# Minibinder design against a family 13 glycoside hydrolase

The target is a bacterial family 13 glycoside hydrolase, or possibly one domain of it.

Target sequence: MDKLQLNGNGKGRYSAKSMAKPINFLCIAPEAQEVCVIGDFNEWNGNSHAMNRQFDGSWSTQIDLPHGHHRYQFLIDGKPSLDPSANGVVRNEQNQRVSLIAVS

Starting binder: QEEEEFNILNEHFEEAIRELARQLPPEVVNYVINWRREAIENGYKPGSREPRQYLLRLRSIVRLLRRLGVSEEILRLLRQ

The predicted pose of the binder on its target:
């Protein structure tokens, strides 16, 4: 059974959420006390996806994301930051730059 | 050509790991090994431009190892 994303969010035309892929996010912020990732996938909620500090002082988390493009940014101690490993940069409705990841 | 380059970088990595194992705790050495293994499994090959996350993490790991006293000669093996 195919399930279309009927909400018209533009994230793709595939029919099932079970096709989401685990996507790794990495932020280099060794001096930070907290880092989170916000984006289309969590309604830009700064309390939803805290990242985990790694042994080398980097921060990481894994999020299952469906096929399509996803806008996001890091909050490093509350301050927005682009992801230098992102596929691209786009501007949001407030003309602010955010990172873009393409999930195929 | 990519396979030859991959094999050369693997030899450098293995040499670096042997030297790290002589001077650092196993947990640090295993972290470095696991990071590279996961990167390769996720599609990174030495000499390609992707994934960029491999290179960002490499830089972060090198800073950690330098702080722990690892010589630049050994660090160069990891950066190659």
């Amino acid at each position: 059974m195919d399930k279309l994303q009927l909400n018209g969010n533009g994230k793709g035309r595939y029919s099932a959420k079970s096709m989401a892929k685990p996507i790794n996010f990495l932020c280099i912020a060794p001096e930070a006390q907290e880092v989170c990732v916000i984006g289309d996938f969590n309604e830009w909620n700064g309390n939803s996806h805290a990242m985990n500090r790694q042994f080398d002082g980097s921060w990481s988390t894994q999020i299952d994301l469906p096929h399509g493009h996803h806008r996001y940014q890091f909050l490093i101690d509350g301050k927005p930051s682009l992801d230098p490993s992102a596929n691209g940069v786009v501007r949001n409705e407030q003309n602010q730059r955010v990172s873009l990841i393409a999930v195929s | 050509q990519e396979e030859e380059e991959f094999n050369i970088l693997n030899e450098h990595f293995e040499e670096a790991i042997r030297e790290l194992a002589r001077q650092l705790p196993p947990e640090v050495v295993n972290y470095v090994i696991n990071w590279r293994r996961e990167a390769i499994e996720n599609g990174y090959k030495p000499g390609s431009r992707e994934p960029r996350q491999y290179l960002l993490r490499l830089r972060s790991i090198v800073r950690l190892l330098r702080r722990l006293g690892v010589s630049e000669e050994i660090l160069r093996l990891l950066r190659q």

All structures here are computer-generated, and the effects on binding are predicted from them rather than measured.

## 1. S60T

Binder Ser60, on helix 3, hydrogen-bonds to the backbone and side chain of target Asp56. With S60T in place, the target is predicted to be engaged far worse than by the starting design, which remains the incumbent. Thr60 packs against target Ile28 and Asp56 and keeps the side-chain bond, but loses the backbone bond. Its extra methyl group may keep the hydroxyl from lining up as serine's does.

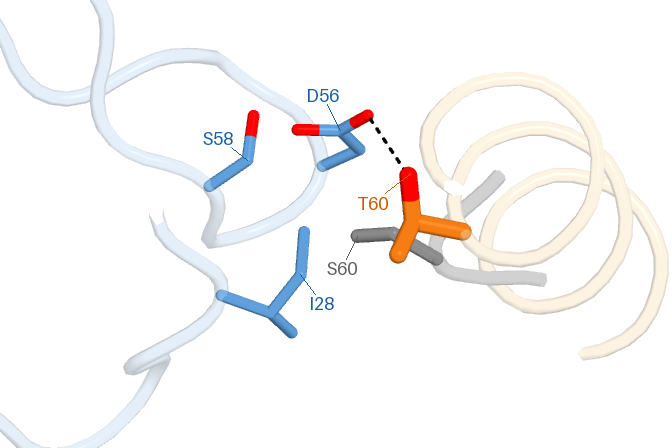
S60T beside target Ile28, Asp56 and Ser58, with the old side chain gray, the new one orange and target residues blue. Each close-up shows one of several predicted models, with close polar atoms joined by dashes; a bond that most other predictions lack is treated as absent in the text.

## 2. K45P

Binder Lys45 lies in a loop and has no lasting contact with the target. On the matter of K45P, predicted binding improves, and this mutant becomes the incumbent. Pro45 also stays off the interface. Proline restricts backbone motion, so it may stiffen the loop and help position the neighboring helices.

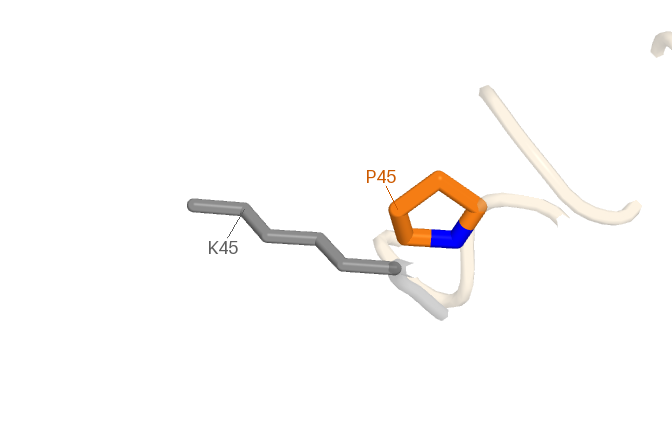
K45P, with no target residue near enough to draw.

## 3. E41R + P51Y + L58A

Binder Glu41 on helix 2 and Pro51 and Leu58 on helix 3 all lack stable target contacts. When you put E41R + P51Y + L58A into the binder, predicted affinity rises, and all three are carried forward. The new residues do not engage the target either, but binder Arg49 gains a hydrogen bond to the backbone of target Asn24 and packing against target Ile101. Removing a helical proline might let Arg49 settle, though no substitution can be credited individually.

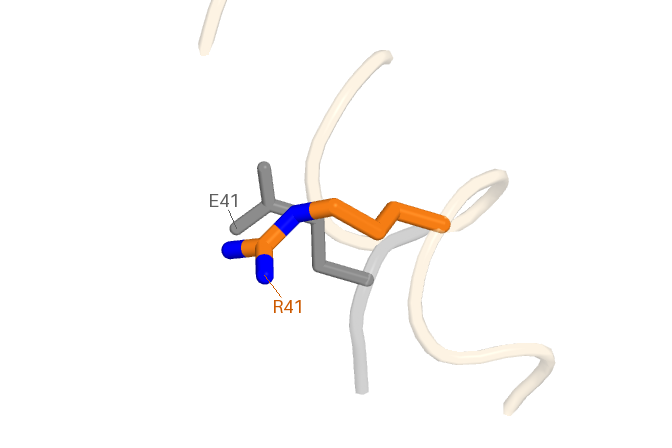
E41R, with no target residue within drawing range.

## 4. R49N + L56Y

On binder helix 3, Arg49 bonds to the target's Asn24 backbone and lies against its Ser85 and Ile101, while binder Leu56 touches target Ile28 and Pro84. With R49N + L56Y in place, modelled engagement is far worse than the incumbent's. Asn49 retains only target Ile101, whereas Tyr56 adds target Leu26 and Ser85. Binder Arg52 also loses its bond to the backbone of target Ala86. Asparagine may be too short, or tyrosine too bulky, to preserve the backbone bonding.

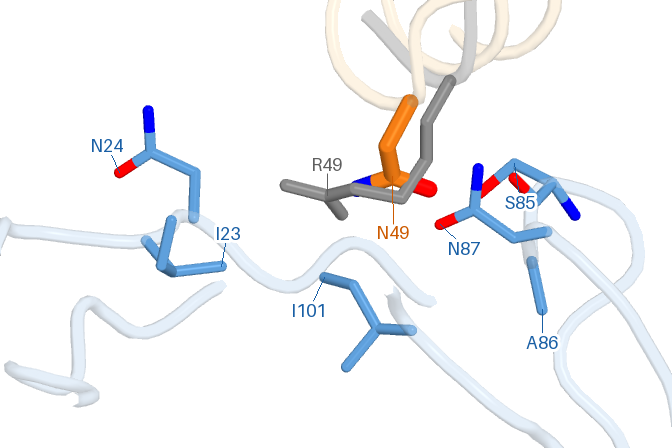
R49N near target Asn24, Ser85, Ala86 and Ile101.

## 5. Y31V + R49W + I61V

Binder Tyr31, on helix 2, rests against target Phe55 and Asp56 and hydrogen-bonds to the latter. Binder Ile61, on helix 3, also touches that aspartate, and binder Arg49 meets target Asn24, Ser85 and Ile101. With Y31V + R49W + I61V, predicted binding suffers. Trp49 keeps the backbone bond and covers more surface, including target Ile23 and Phe25, but the valines only graze the target. Lost packing and the missing tyrosine hydroxyl may contribute to the decline.

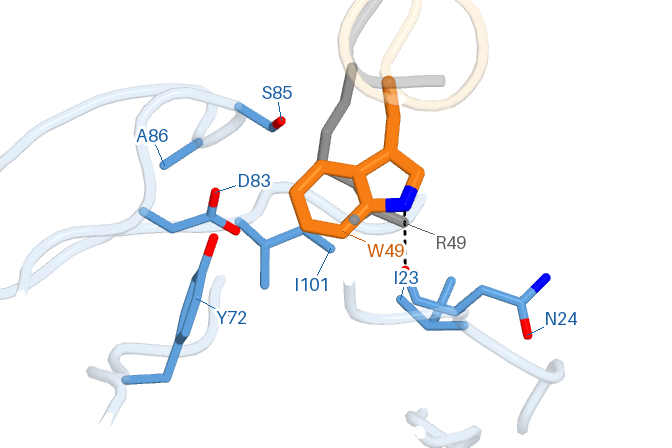
R49W among target Ile23, Asn24, Ser85, Ala86 and Ile101.

## 6. S60E + I61L

Binder Ser60 and Ile61 both sit against target Asp56, with the serine supplying hydrogen bonds. When you put S60E + I61L into the binder, computed affinity falls steeply. Glu60 touches only target Ile28, and Leu61 scarcely reaches the aspartate. A likely cause is that glutamate cannot donate serine's hydrogen bonds and brings negative charge toward an acidic residue, although Leu61 may share the blame.

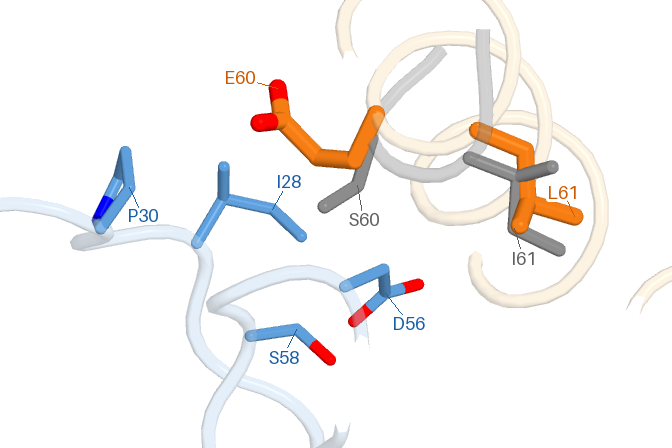
S60E + I61L beside target Ile28, Pro30, Asp56 and Ser58.

## 7. I33L + W35F + R49W

Binder Ile33 and Trp35, on helix 2, make no regular target contact, while Arg49 engages target Asn24, Ser85 and Ile101. With I33L + W35F + R49W in place, the target is predicted to be engaged worse than by the incumbent. Leu33 and Phe35 remain off the interface. Trp49 again keeps the backbone bond and packs broadly, but binder Arg52 loses its bond to target Ala86. Tryptophan may disturb that neighbor, or the helix 2 substitutions may alter the binder's own packing.

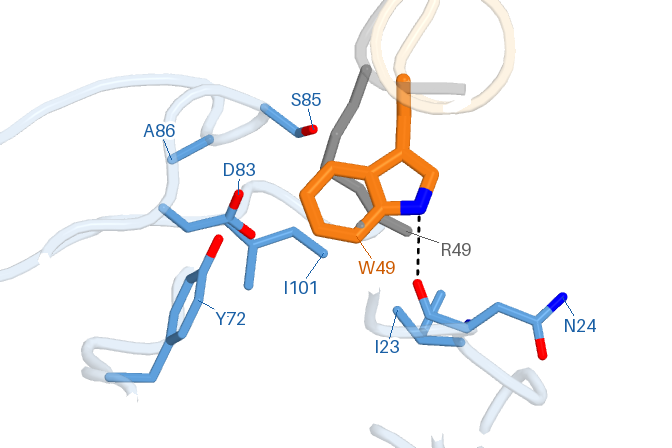
R49W near target Ile23, Asn24, Ser85 and Ile101.

## 8. A16V + R63E

Binder Ala16, on helix 1, has no stable target contact, and Arg63, on helix 3, just brushes target Pro30. As for A16V + R63E, predicted binding improves, making this mutant the incumbent. Neither new residue holds a contact, and binder Arg57 even loses its salt bridge to target Asp56. The contacts do not explain the gain.

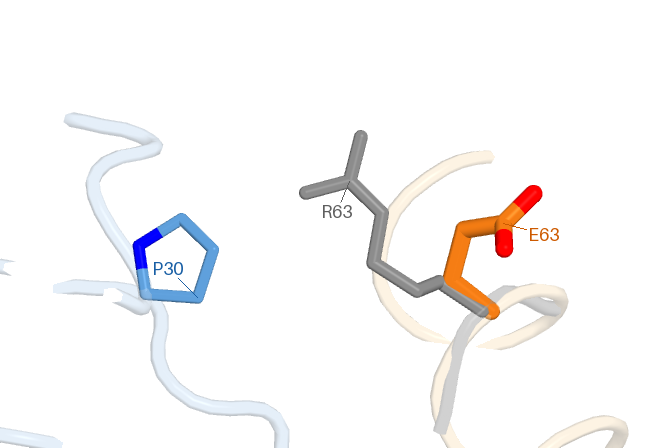
R63E near target Pro30.

## 9. R49A + Q53D + S60A

Binder Arg49 and Gln53, on helix 3, each bond to the backbone of target Asn24, and Gln53 also touches target Leu26. Binder Ser60 bonds to target Asp56. When you put R49A + Q53D + S60A into the binder, expected affinity drops sharply. Ala49 leaves the interface, Asp53 bonds to the target's Asn24 side chain instead, and Ala60 offers only packing. The binder shifts and finds new contacts, which apparently cannot replace the lost backbone bonds.

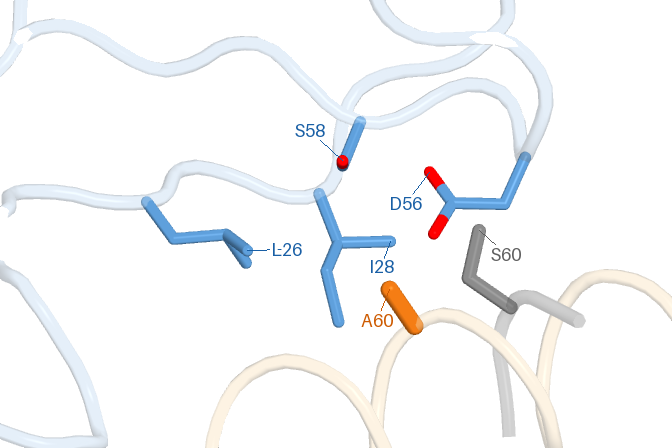
S60A beside target Leu26, Ile28, Asp56 and Ser58.

## 10. N34D + S60T + E63R

Binder Asn34, on helix 2, and Glu63 lack persistent contacts, while Ser60 bonds to target Asp56. With N34D + S60T + E63R in place, modelled engagement is worse than the incumbent's. Asp34 and Arg63 form no lasting contacts, and binder Leu56 comes away from target Pro84. Thr60 again misses the aspartate's backbone, a plausible cause given mutant 1.

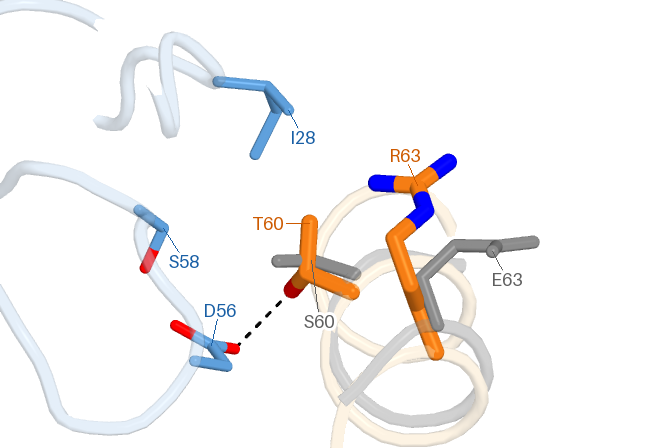
S60T + E63R with target Ile28, Asp56 and Ser58.

## 11. Q23E + Q53L

Binder Gln23, on helix 1, is off the interface, while Gln53 bonds to the target's Asn24 backbone and touches its Leu26. On the matter of Q23E + Q53L, predicted binding suffers. Glu23 stays unengaged, and Leu53 merely rests against target Asn24. Binder Arg49 rearranges and gains a salt bridge to target Asp83, but this may not offset losing the glutamine's hydrogen-bonding amide.

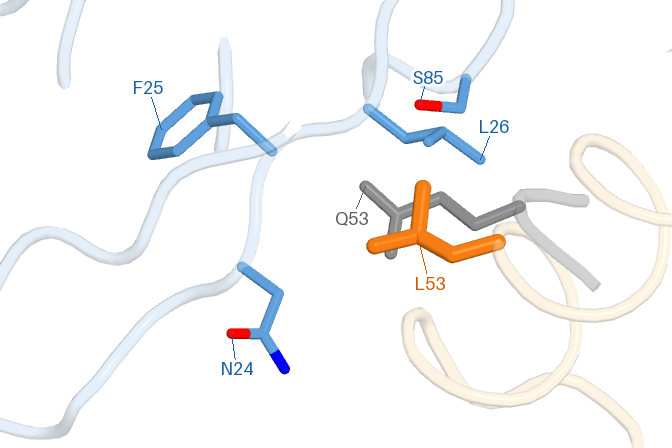
Q53L near target Asn24, Phe25, Leu26 and Ser85.

## 12. Y31S + L56M + I61H

Binder Tyr31 covers target Gln54, Phe55 and Asp56, bonding to the last. Binder Leu56 touches target Pro84, and Ile61 grazes target Asp56. When you put Y31S + L56M + I61H into the binder, predicted affinity falls a long way. Met56 packs more widely and His61 hydrogen-bonds to the aspartate, but Ser31 reaches only target Phe55. Losing the tyrosine's ring and reach may outweigh the additions, though it is not tested alone.

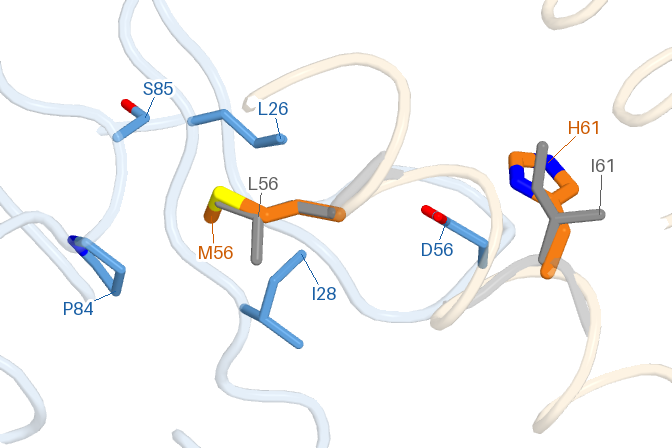
L56M + I61H with target Leu26, Ile28, Asp56, Pro84 and Ser85.

## 13. Y31T + R57L

Binder Tyr31 spans target Gln54 to Asp56, and binder Arg57, on helix 3, lies against target Leu26 and bonds to target Ser58. With Y31T + R57L in place, the target is predicted to be engaged much worse than by the incumbent. Both new residues only skim the surface, and binder Ser60 loses its bond to the aspartate's side chain. The replacements are probably too short to bridge the gap.

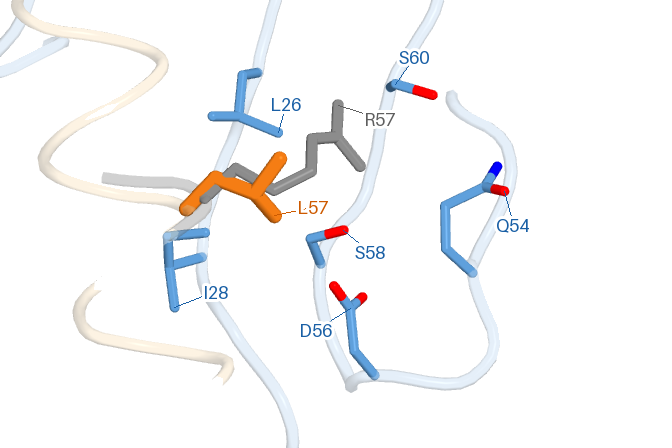
R57L near target Leu26, Ile28, Asp56 and Ser58.

## 14. R57K + S60F

Binder Arg57 contacts target Leu26 and Ser58, and binder Ser60 bonds to target Asp56. With R57K + S60F, computed binding suffers badly. Lys57 preserves arginine's contacts and adds a salt bridge to the aspartate. Phe60 spreads over target Ile28, Pro30 and Asp56 through Ser58 but makes no hydrogen bonds, so losing serine looks the likelier cause.

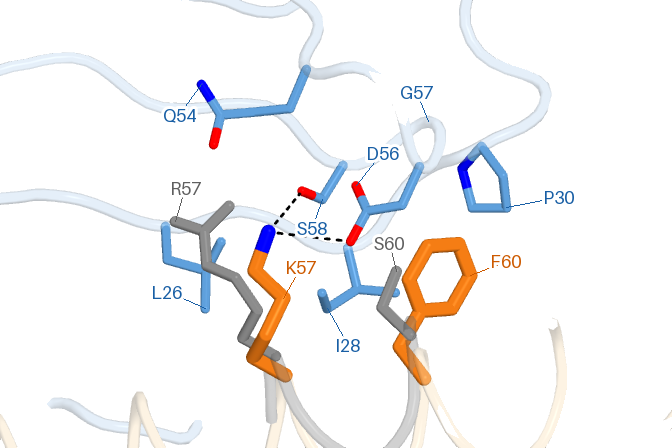
R57K + S60F among target Leu26, Ile28, Pro30, Asp56 and Ser58.

## 15. R52F

Binder Arg52, on helix 3, bonds to the backbones of target Ser85 and Ala86 and packs against the former. When you put R52F into the binder, predicted affinity falls drastically. The mutant cannot be placed reliably on the target, so its contacts are unknown. Phenylalanine's side chain cannot donate hydrogen bonds, which suggests that arginine's bonds anchor the binder to this target loop.

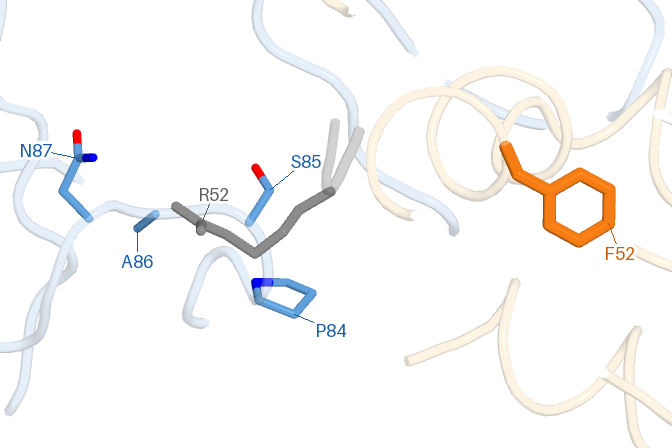
R52F laid onto the incumbent's pose, beside target Pro84, Ser85, Ala86 and Asn87.

## 16. R49H + R57V + I61R

Binder Arg49 meets target Asn24, Ser85 and Ile101, binder Arg57 meets target Leu26 and Ser58, and binder Ile61 brushes target Asp56. With R49H + R57V + I61R in place, predicted engagement is far worse than the incumbent's. No trustworthy bound arrangement emerges. Removing the hydrogen-bonding arginines is a plausible cause, but Arg61's effect cannot be separated out.

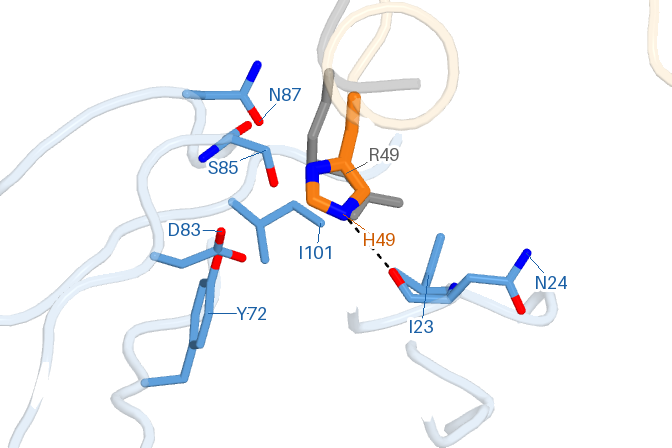
R49H near target Ile23, Asn24, Ser85 and Ile101.

## The resulting design

The best design is mutant 8, which carries A16V + E41R + K45P + P51Y + L58A + R63E. It is predicted to bind far better than the start, with a confidently modelled interface.

Final sequence: QEEEEFNILNEHFEEVIRELARQLPPEVVNYVINWRREAIRNGYPPGSREYRQYLLRARSIVELLRRLGVSEEILRLLRQ

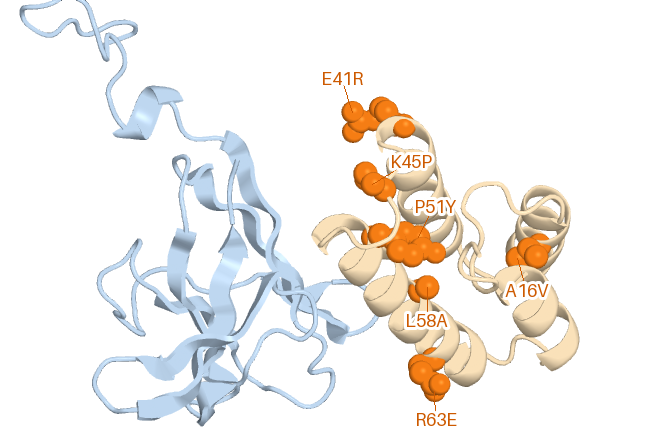
The final complex, with the target pale blue, the binder pale orange and side chains that differ from the start as orange spheres.

## What the target wants

The predictions favor side chains that hydrogen-bond to the target's backbone. On binder helix 3, these are a small Ser60 for target Asp56, a long Arg52 for target Ser85 and Ala86, and Arg49 and Gln53 for target Asn24. Single substitutions support Ser60 and Arg52, while the evidence for the others comes from combined mutants.

They also favor the reach of binder Tyr31 across target Gln54 to Asp56, and of binder Arg57 to target Leu26 and Ser58. Binder Glu27, Leu56 and Leu64 add packing against target Phe55, Pro84 and Asp56, respectively.

The predictions argue against shortening the long contact residues or trading hydrogen bonds for hydrophobic bulk. Every retained substitution lies at a position without a stable target contact, so the favored approach is to preserve the polar interface and vary the scaffold around it.